Biochemist: The site centres on a tyrosine, with leucines on one side and basic residues on the other. The target is a DUF4332 domain-containing protein from Cyanobacteriota, and the binder a 63-residue minibinder.

Target: MLVLPSHFSAEQSQLNQAGLNDWPSLAAQSDLALRRLARCGASEQRLIKLRGQARLISELGLEPEQAALLLYAGIASAAGLAEASPQQLLRQLGRLQRSLTGSAVATPDSTQVRAWIAAARRATGRPPN

Starting binder: MSRKPSKEDLARALQIADMILEVIGEDKLSRREFRAALRKNLRRYGGDVDAFIDEVIAELDSR

Structural biologist: That tyrosine is the target's Y72, and the binder's first helix lies across it. Every structure and change in binding here is computed, not measured.

Biochemist: What does the first trial, G25K+K40Y on the binder, do to affinity?

Structural biologist: It reduces predicted affinity. Loop residue G25 grazed target E65, and K40, on helix 2, hydrogen-bonded to the backbone of target R98. Tyrosine may not reproduce that bond, but the variant has no reliable pose to show it.

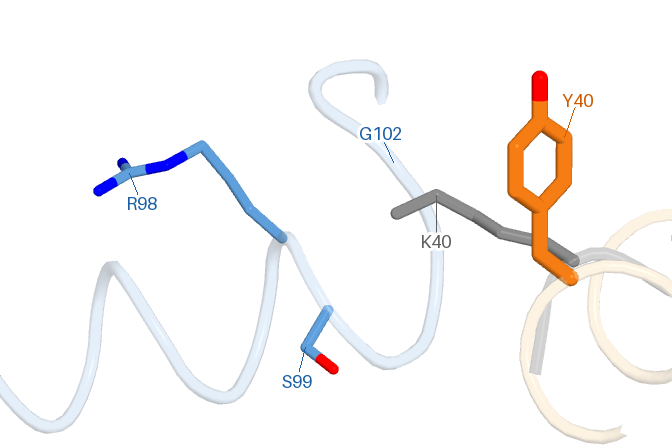
K40Y overlaid on the earlier pose near target R98, S99 and G102, with the old side chain gray, the new orange and target residues blue. Each close-up shows one of several predicted models, with close polar atoms joined by dashes; the description keeps to bonds found in a majority of the models.

Biochemist: True or false: G25A+E26S strengthens binding.

Structural biologist: False; predicted binding is essentially unchanged. E26 hydrogen-bonded to target S6, and serine has less reach, but the new pose is too uncertain to interpret.

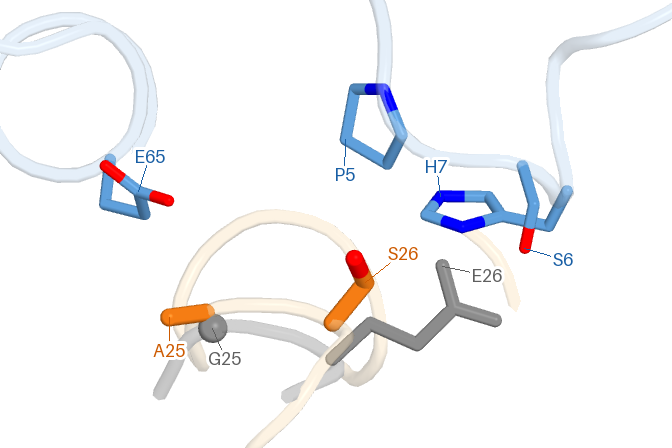
G25A+E26S with target P5, S6, H7 and E65.

Biochemist: Is I24T+K40F a gain or a loss?

Structural biologist: A predicted loss. I24, on helix 1, rested against target T101. Threonine offers less nonpolar surface, and phenylalanine's ring cannot replace K40's hydrogen bond. Either might matter; the pose is unresolved.

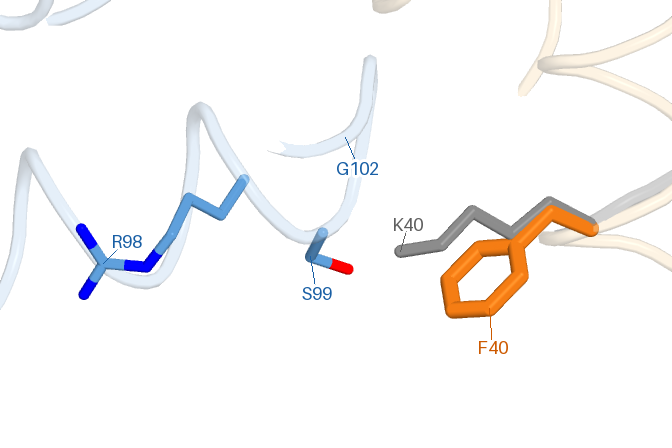
K40F overlaid on the earlier pose near target R98, S99 and G102.

Biochemist: Does D18W+V23N improve affinity?

Structural biologist: No, predicted affinity drops, with no dependable pose. D18 formed a salt bridge with target R46, while V23 nestled among target L69, Y72, Q97 and L100. Losing the charge and putting an amide in that greasy patch could both hurt.

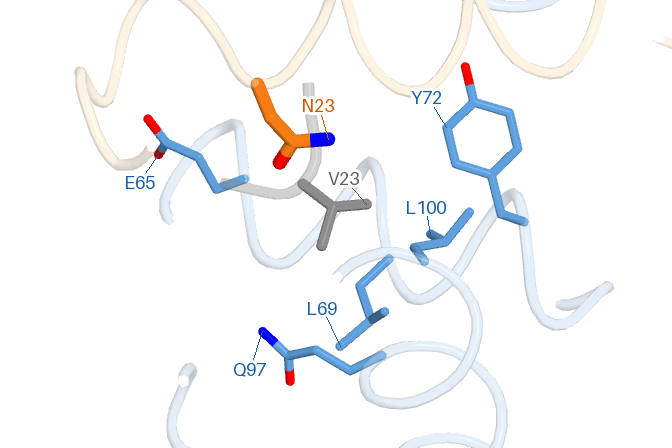
V23N overlaid on the earlier pose near target L69, Y72, Q97 and L100.

Biochemist: What about L21S+N41L?

Structural biologist: Binding is expected to weaken. L21 leaned on target H7, and N41 hydrogen-bonded to the backbone at target S99 and L100. The pose is uncertain, but serine probably covers less of the ring, and leucine's side chain cannot hydrogen-bond.

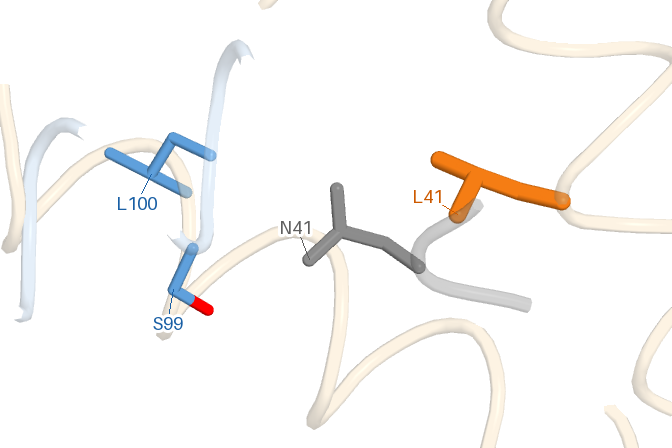
N41L overlaid on the earlier pose near target S99 and L100.

Biochemist: True or false: D18E+E26K strengthens binding.

Structural biologist: True, predicted binding improves greatly, making this the running best. E18 keeps aspartate's contacts with target H7 and R46, K26 lets go of target S6, and binder R63 gains a backbone hydrogen bond to target S9. Glutamate's extra length may suit the salt bridge, but the contacts hardly explain so large a gain.

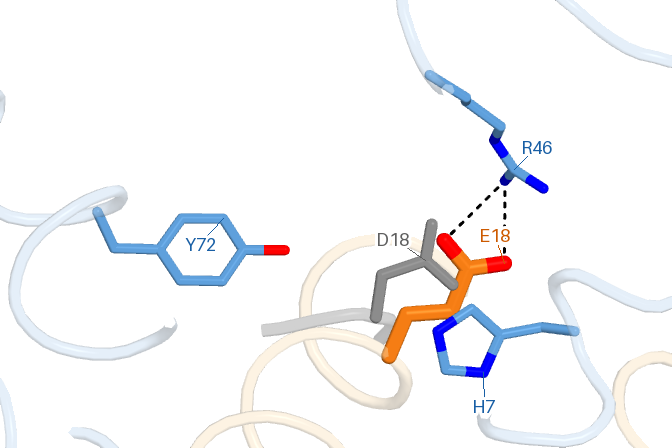
D18E with target H7, R46 and Y72.

Biochemist: From there, is E18D+V23D a gain or a loss?

Structural biologist: A heavy predicted loss, without a trustworthy pose. It shortens the acid facing target R46 and puts a charge where valine met target L69, Y72 and L100. Burying a carboxylate is probably costly, though neither swap is isolated.

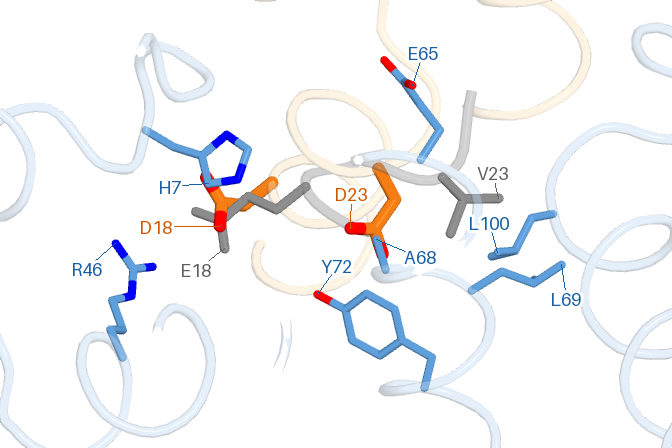
E18D+V23D overlaid on the earlier pose near target R46, L69, Y72 and L100.

Biochemist: Does A37Y+K40H improve affinity?

Structural biologist: Yes, in the model, and it becomes the running best. On helix 2, A37 only brushed target L100 and T101; tyrosine lies against target T101, A104 and V105. H40 trades lysine's bond to target R98 for backbone bonds at S99 and G102, and touches T101 and G102. Binder I24 loses target T101, but together the rings seem to cover this helix end and loop better.

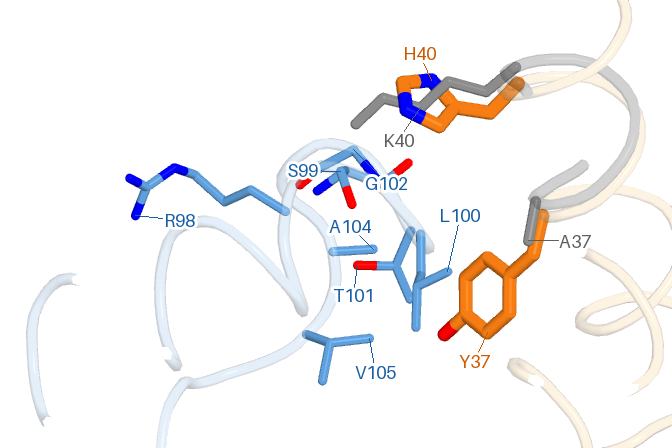
A37Y+K40H with target S99, T101, G102, A104 and V105.

Biochemist: What does I20T+K28R do?

Structural biologist: It lowers predicted affinity. I20 sat against target L100, which threonine scarcely reaches. R28 forms a salt bridge with target E63 where lysine had no steady partner, and binder N41 now touches target L100, but these apparently cannot repay the lost nonpolar contact.

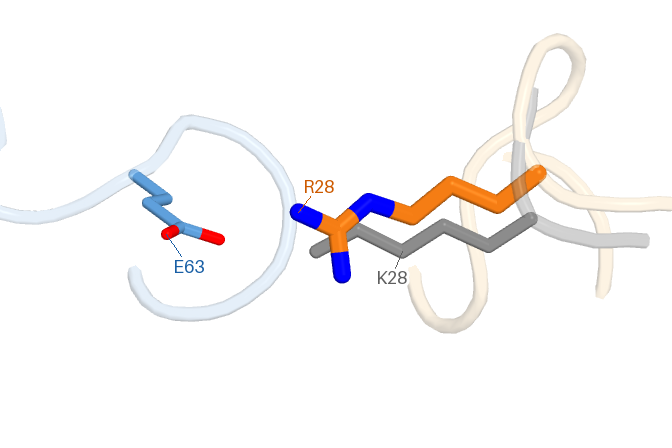
K28R with target E63.

Biochemist: True or false: E22Q+V23E strengthens binding.

Structural biologist: False; computed binding gets much weaker, and no pose is convincing. E22 hydrogen-bonded to target H7 and Y72, touched F8 and paired with K49. Glutamine cannot form that salt bridge, and E23 brings charge to the nonpolar patch, so both are suspects.

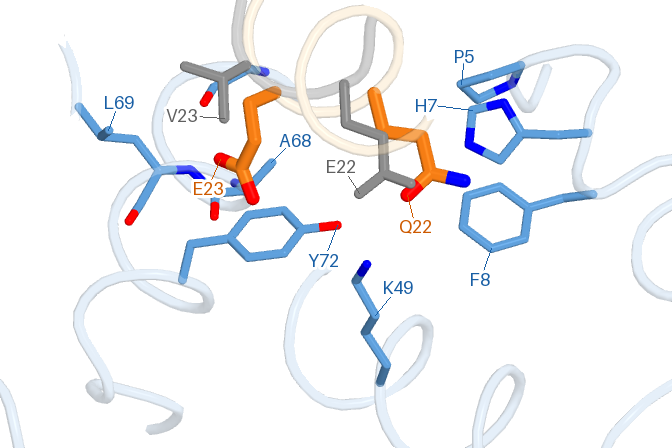
E22Q+V23E overlaid on the earlier pose near target H7, K49, L69 and Y72.

Biochemist: Gain or loss for L21E+K28V?

Structural biologist: A large predicted loss. E21 still touches target H7 and adds a hydrogen bond, binder L60 also reaches that ring, and position 28 remains unengaged. The contacts don't explain the drop.

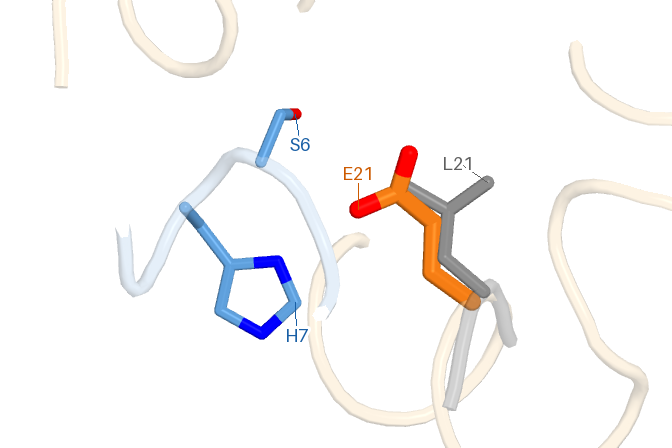
L21E with target S6 and H7.

Biochemist: Does E22D+Y37R improve affinity?

Structural biologist: No, predicted affinity drops sharply. D22 keeps its hydrogen bonds to target H7 and Y72 but loses the K49 salt bridge, presumably being too short. R37 holds target T101, adding a backbone bond, yet gives up A104 and V105. Neighbouring contacts shift too.

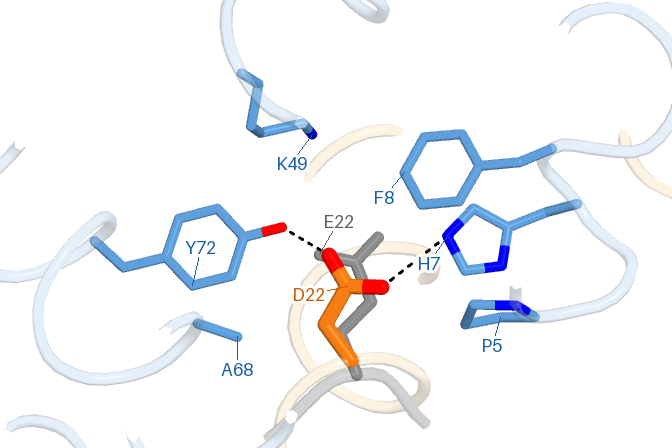
E22D with target H7, F8, K49 and Y72.

Biochemist: What does E18K+E22K do?

Structural biologist: It greatly reduces predicted affinity, leaving no credible pose. Both acids paired with target bases, R46 and K49, so lysines likely turn attraction into repulsion.

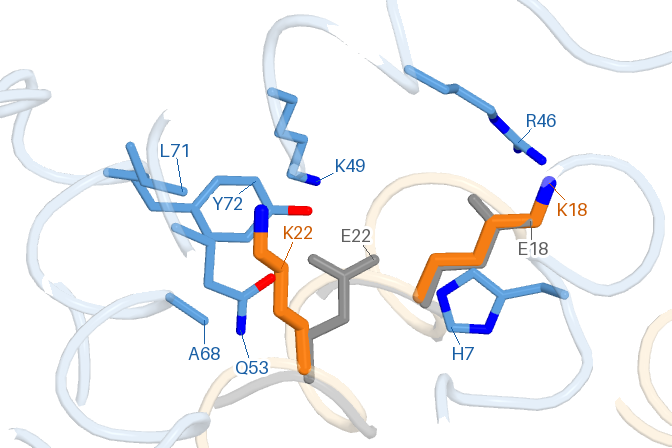
E18K+E22K overlaid on the earlier pose near target H7, R46, K49 and Y72.

Biochemist: True or false: M19L+Y37R strengthens binding.

Structural biologist: False; modelled binding is far weaker. Like methionine, L19 touches target Y72 and L100, but binder E22 and V23 lose Y72. R37 again abandons target A104 and V105. Two steep losses sharing Y37R suggest the ring matters, though both involve another swap.

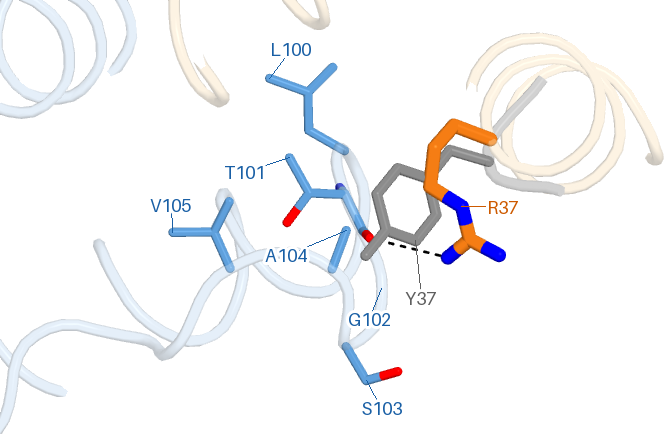
Y37R with target T101, A104 and V105.

Biochemist: Is I24V+K26E a gain or a loss?

Structural biologist: A predicted gain, and the new running best. E26 restores the hydrogen bonds to target S6 that lysine lacked. The smaller V24 leaves target V105 and only skims E65 and T101, while binder H40 loses some packing and D27 nears the like-charged target E65. The restored bonds may outweigh this, though the swaps cannot be separated.

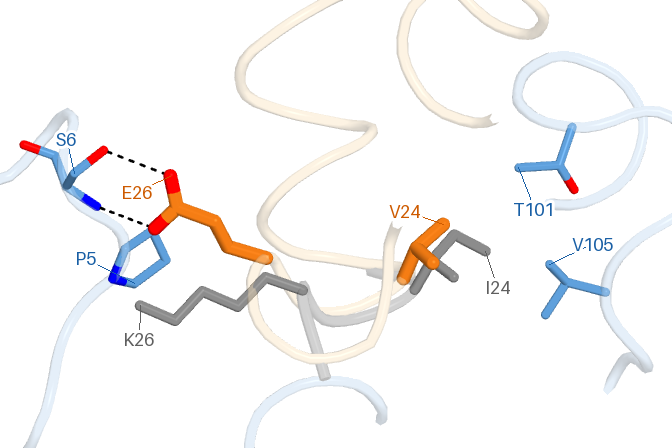
I24V+K26E with target P5, S6, T101 and V105.

Biochemist: Does A13G+E55L improve affinity?

Structural biologist: No, predicted affinity is steady. Neither position, on helices 1 and 3, makes lasting contact with the target before or after.

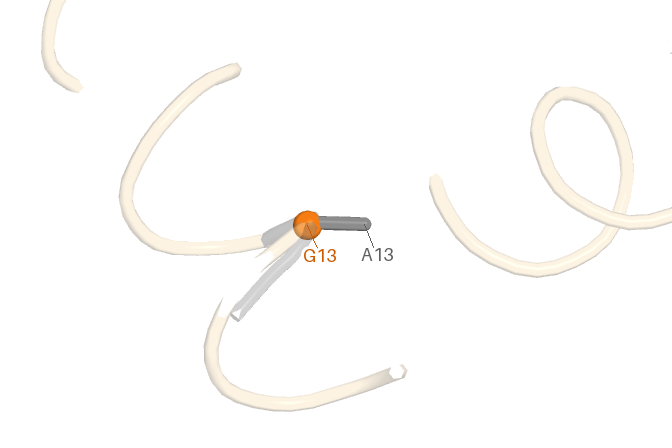
A13G, with no target residue close enough to draw.

Biochemist: What does M19V+L21Y do?

Structural biologist: It reduces predicted affinity. V19 keeps methionine's contacts with target Y72 and L100, but Y21 barely meets target H7, where leucine sat snugly. The bulkier ring may fit poorly, despite binder H40 regaining contacts with target T101 and G102.

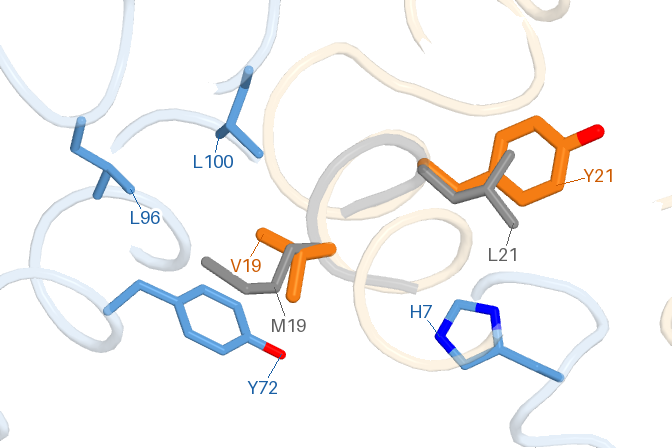
M19V+L21Y with target H7, Y72, L96 and L100.

Biochemist: True or false: M1S+M19V strengthens binding.

Structural biologist: False; predicted binding hardly moves. Position 1 stays free, and V19 again meets target Y72 and L100. That points to L21Y as the likely cost in the previous trial.

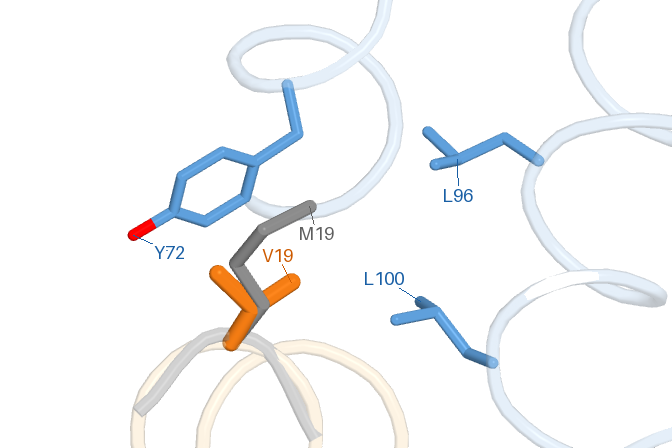
M19V with target Y72, L96 and L100.

Biochemist: Gain or loss for M19V+E55L?

Structural biologist: A wash, by prediction. V19 preserves the same packing and L55 stays off the interface. Binder Y37 and H40 add contacts with target V105 and G102, to no evident benefit.

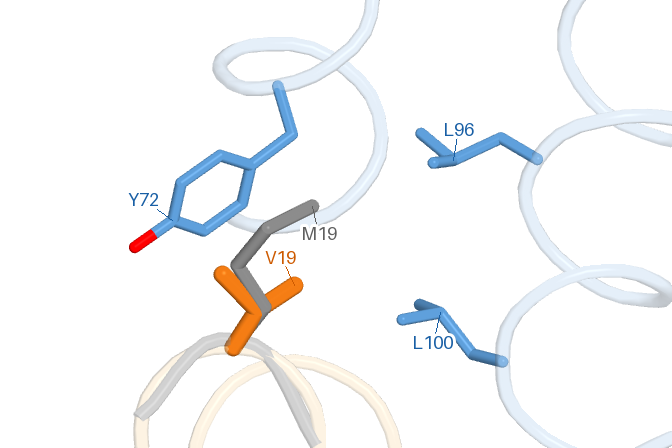
M19V beside target Y72, L96 and L100.

Biochemist: Which design is best overall?

Structural biologist: The one from the I24V+K26E trial. It carries D18E+I24V+A37Y+K40H, with E26 restored, and is predicted to bind far better than the start, with a confidently modelled interface.

Final binder: MSRKPSKEDLARALQIAEMILEVVGEDKLSRREFRAYLRHNLRRYGGDVDAFIDEVIAELDSR

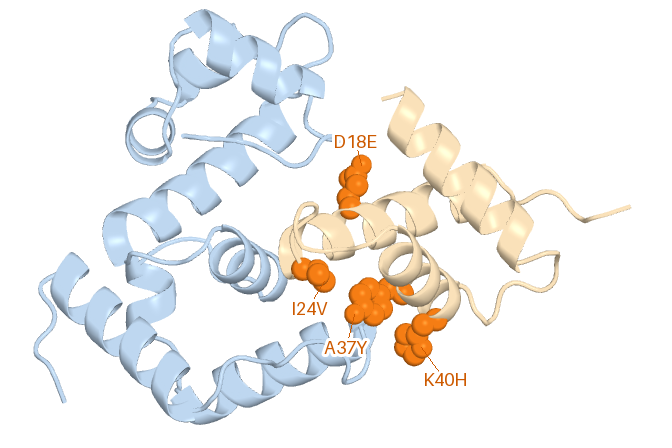
The final complex, target pale blue and binder pale orange, with side chains that differ from the start as orange spheres.

Biochemist: So what does this target want?

Structural biologist: The predictions favor glutamates at binder positions 18 and 22, facing target R46 and K49, with E22 also bonding to target H7 and Y72. They favor nonpolar side chains at 19, 20 and 23 against the patch formed by target L69, Y72 and L100; methionine or valine serves at 19. Leucine at 21 suits target H7, and glutamate at 26, paired with valine at 24, reaches target S6. On helix 2, they favor tyrosine at 37 over target T101 and A104, together with histidine at 40, and asparagine at 41 for the target backbone.

Since swaps came in pairs, the cautions are inferences: avoid polar or charged residues at 20 and 23, shortening, neutralizing or reversing the acids at 18 and 22, replacing L21, and arginine at 37.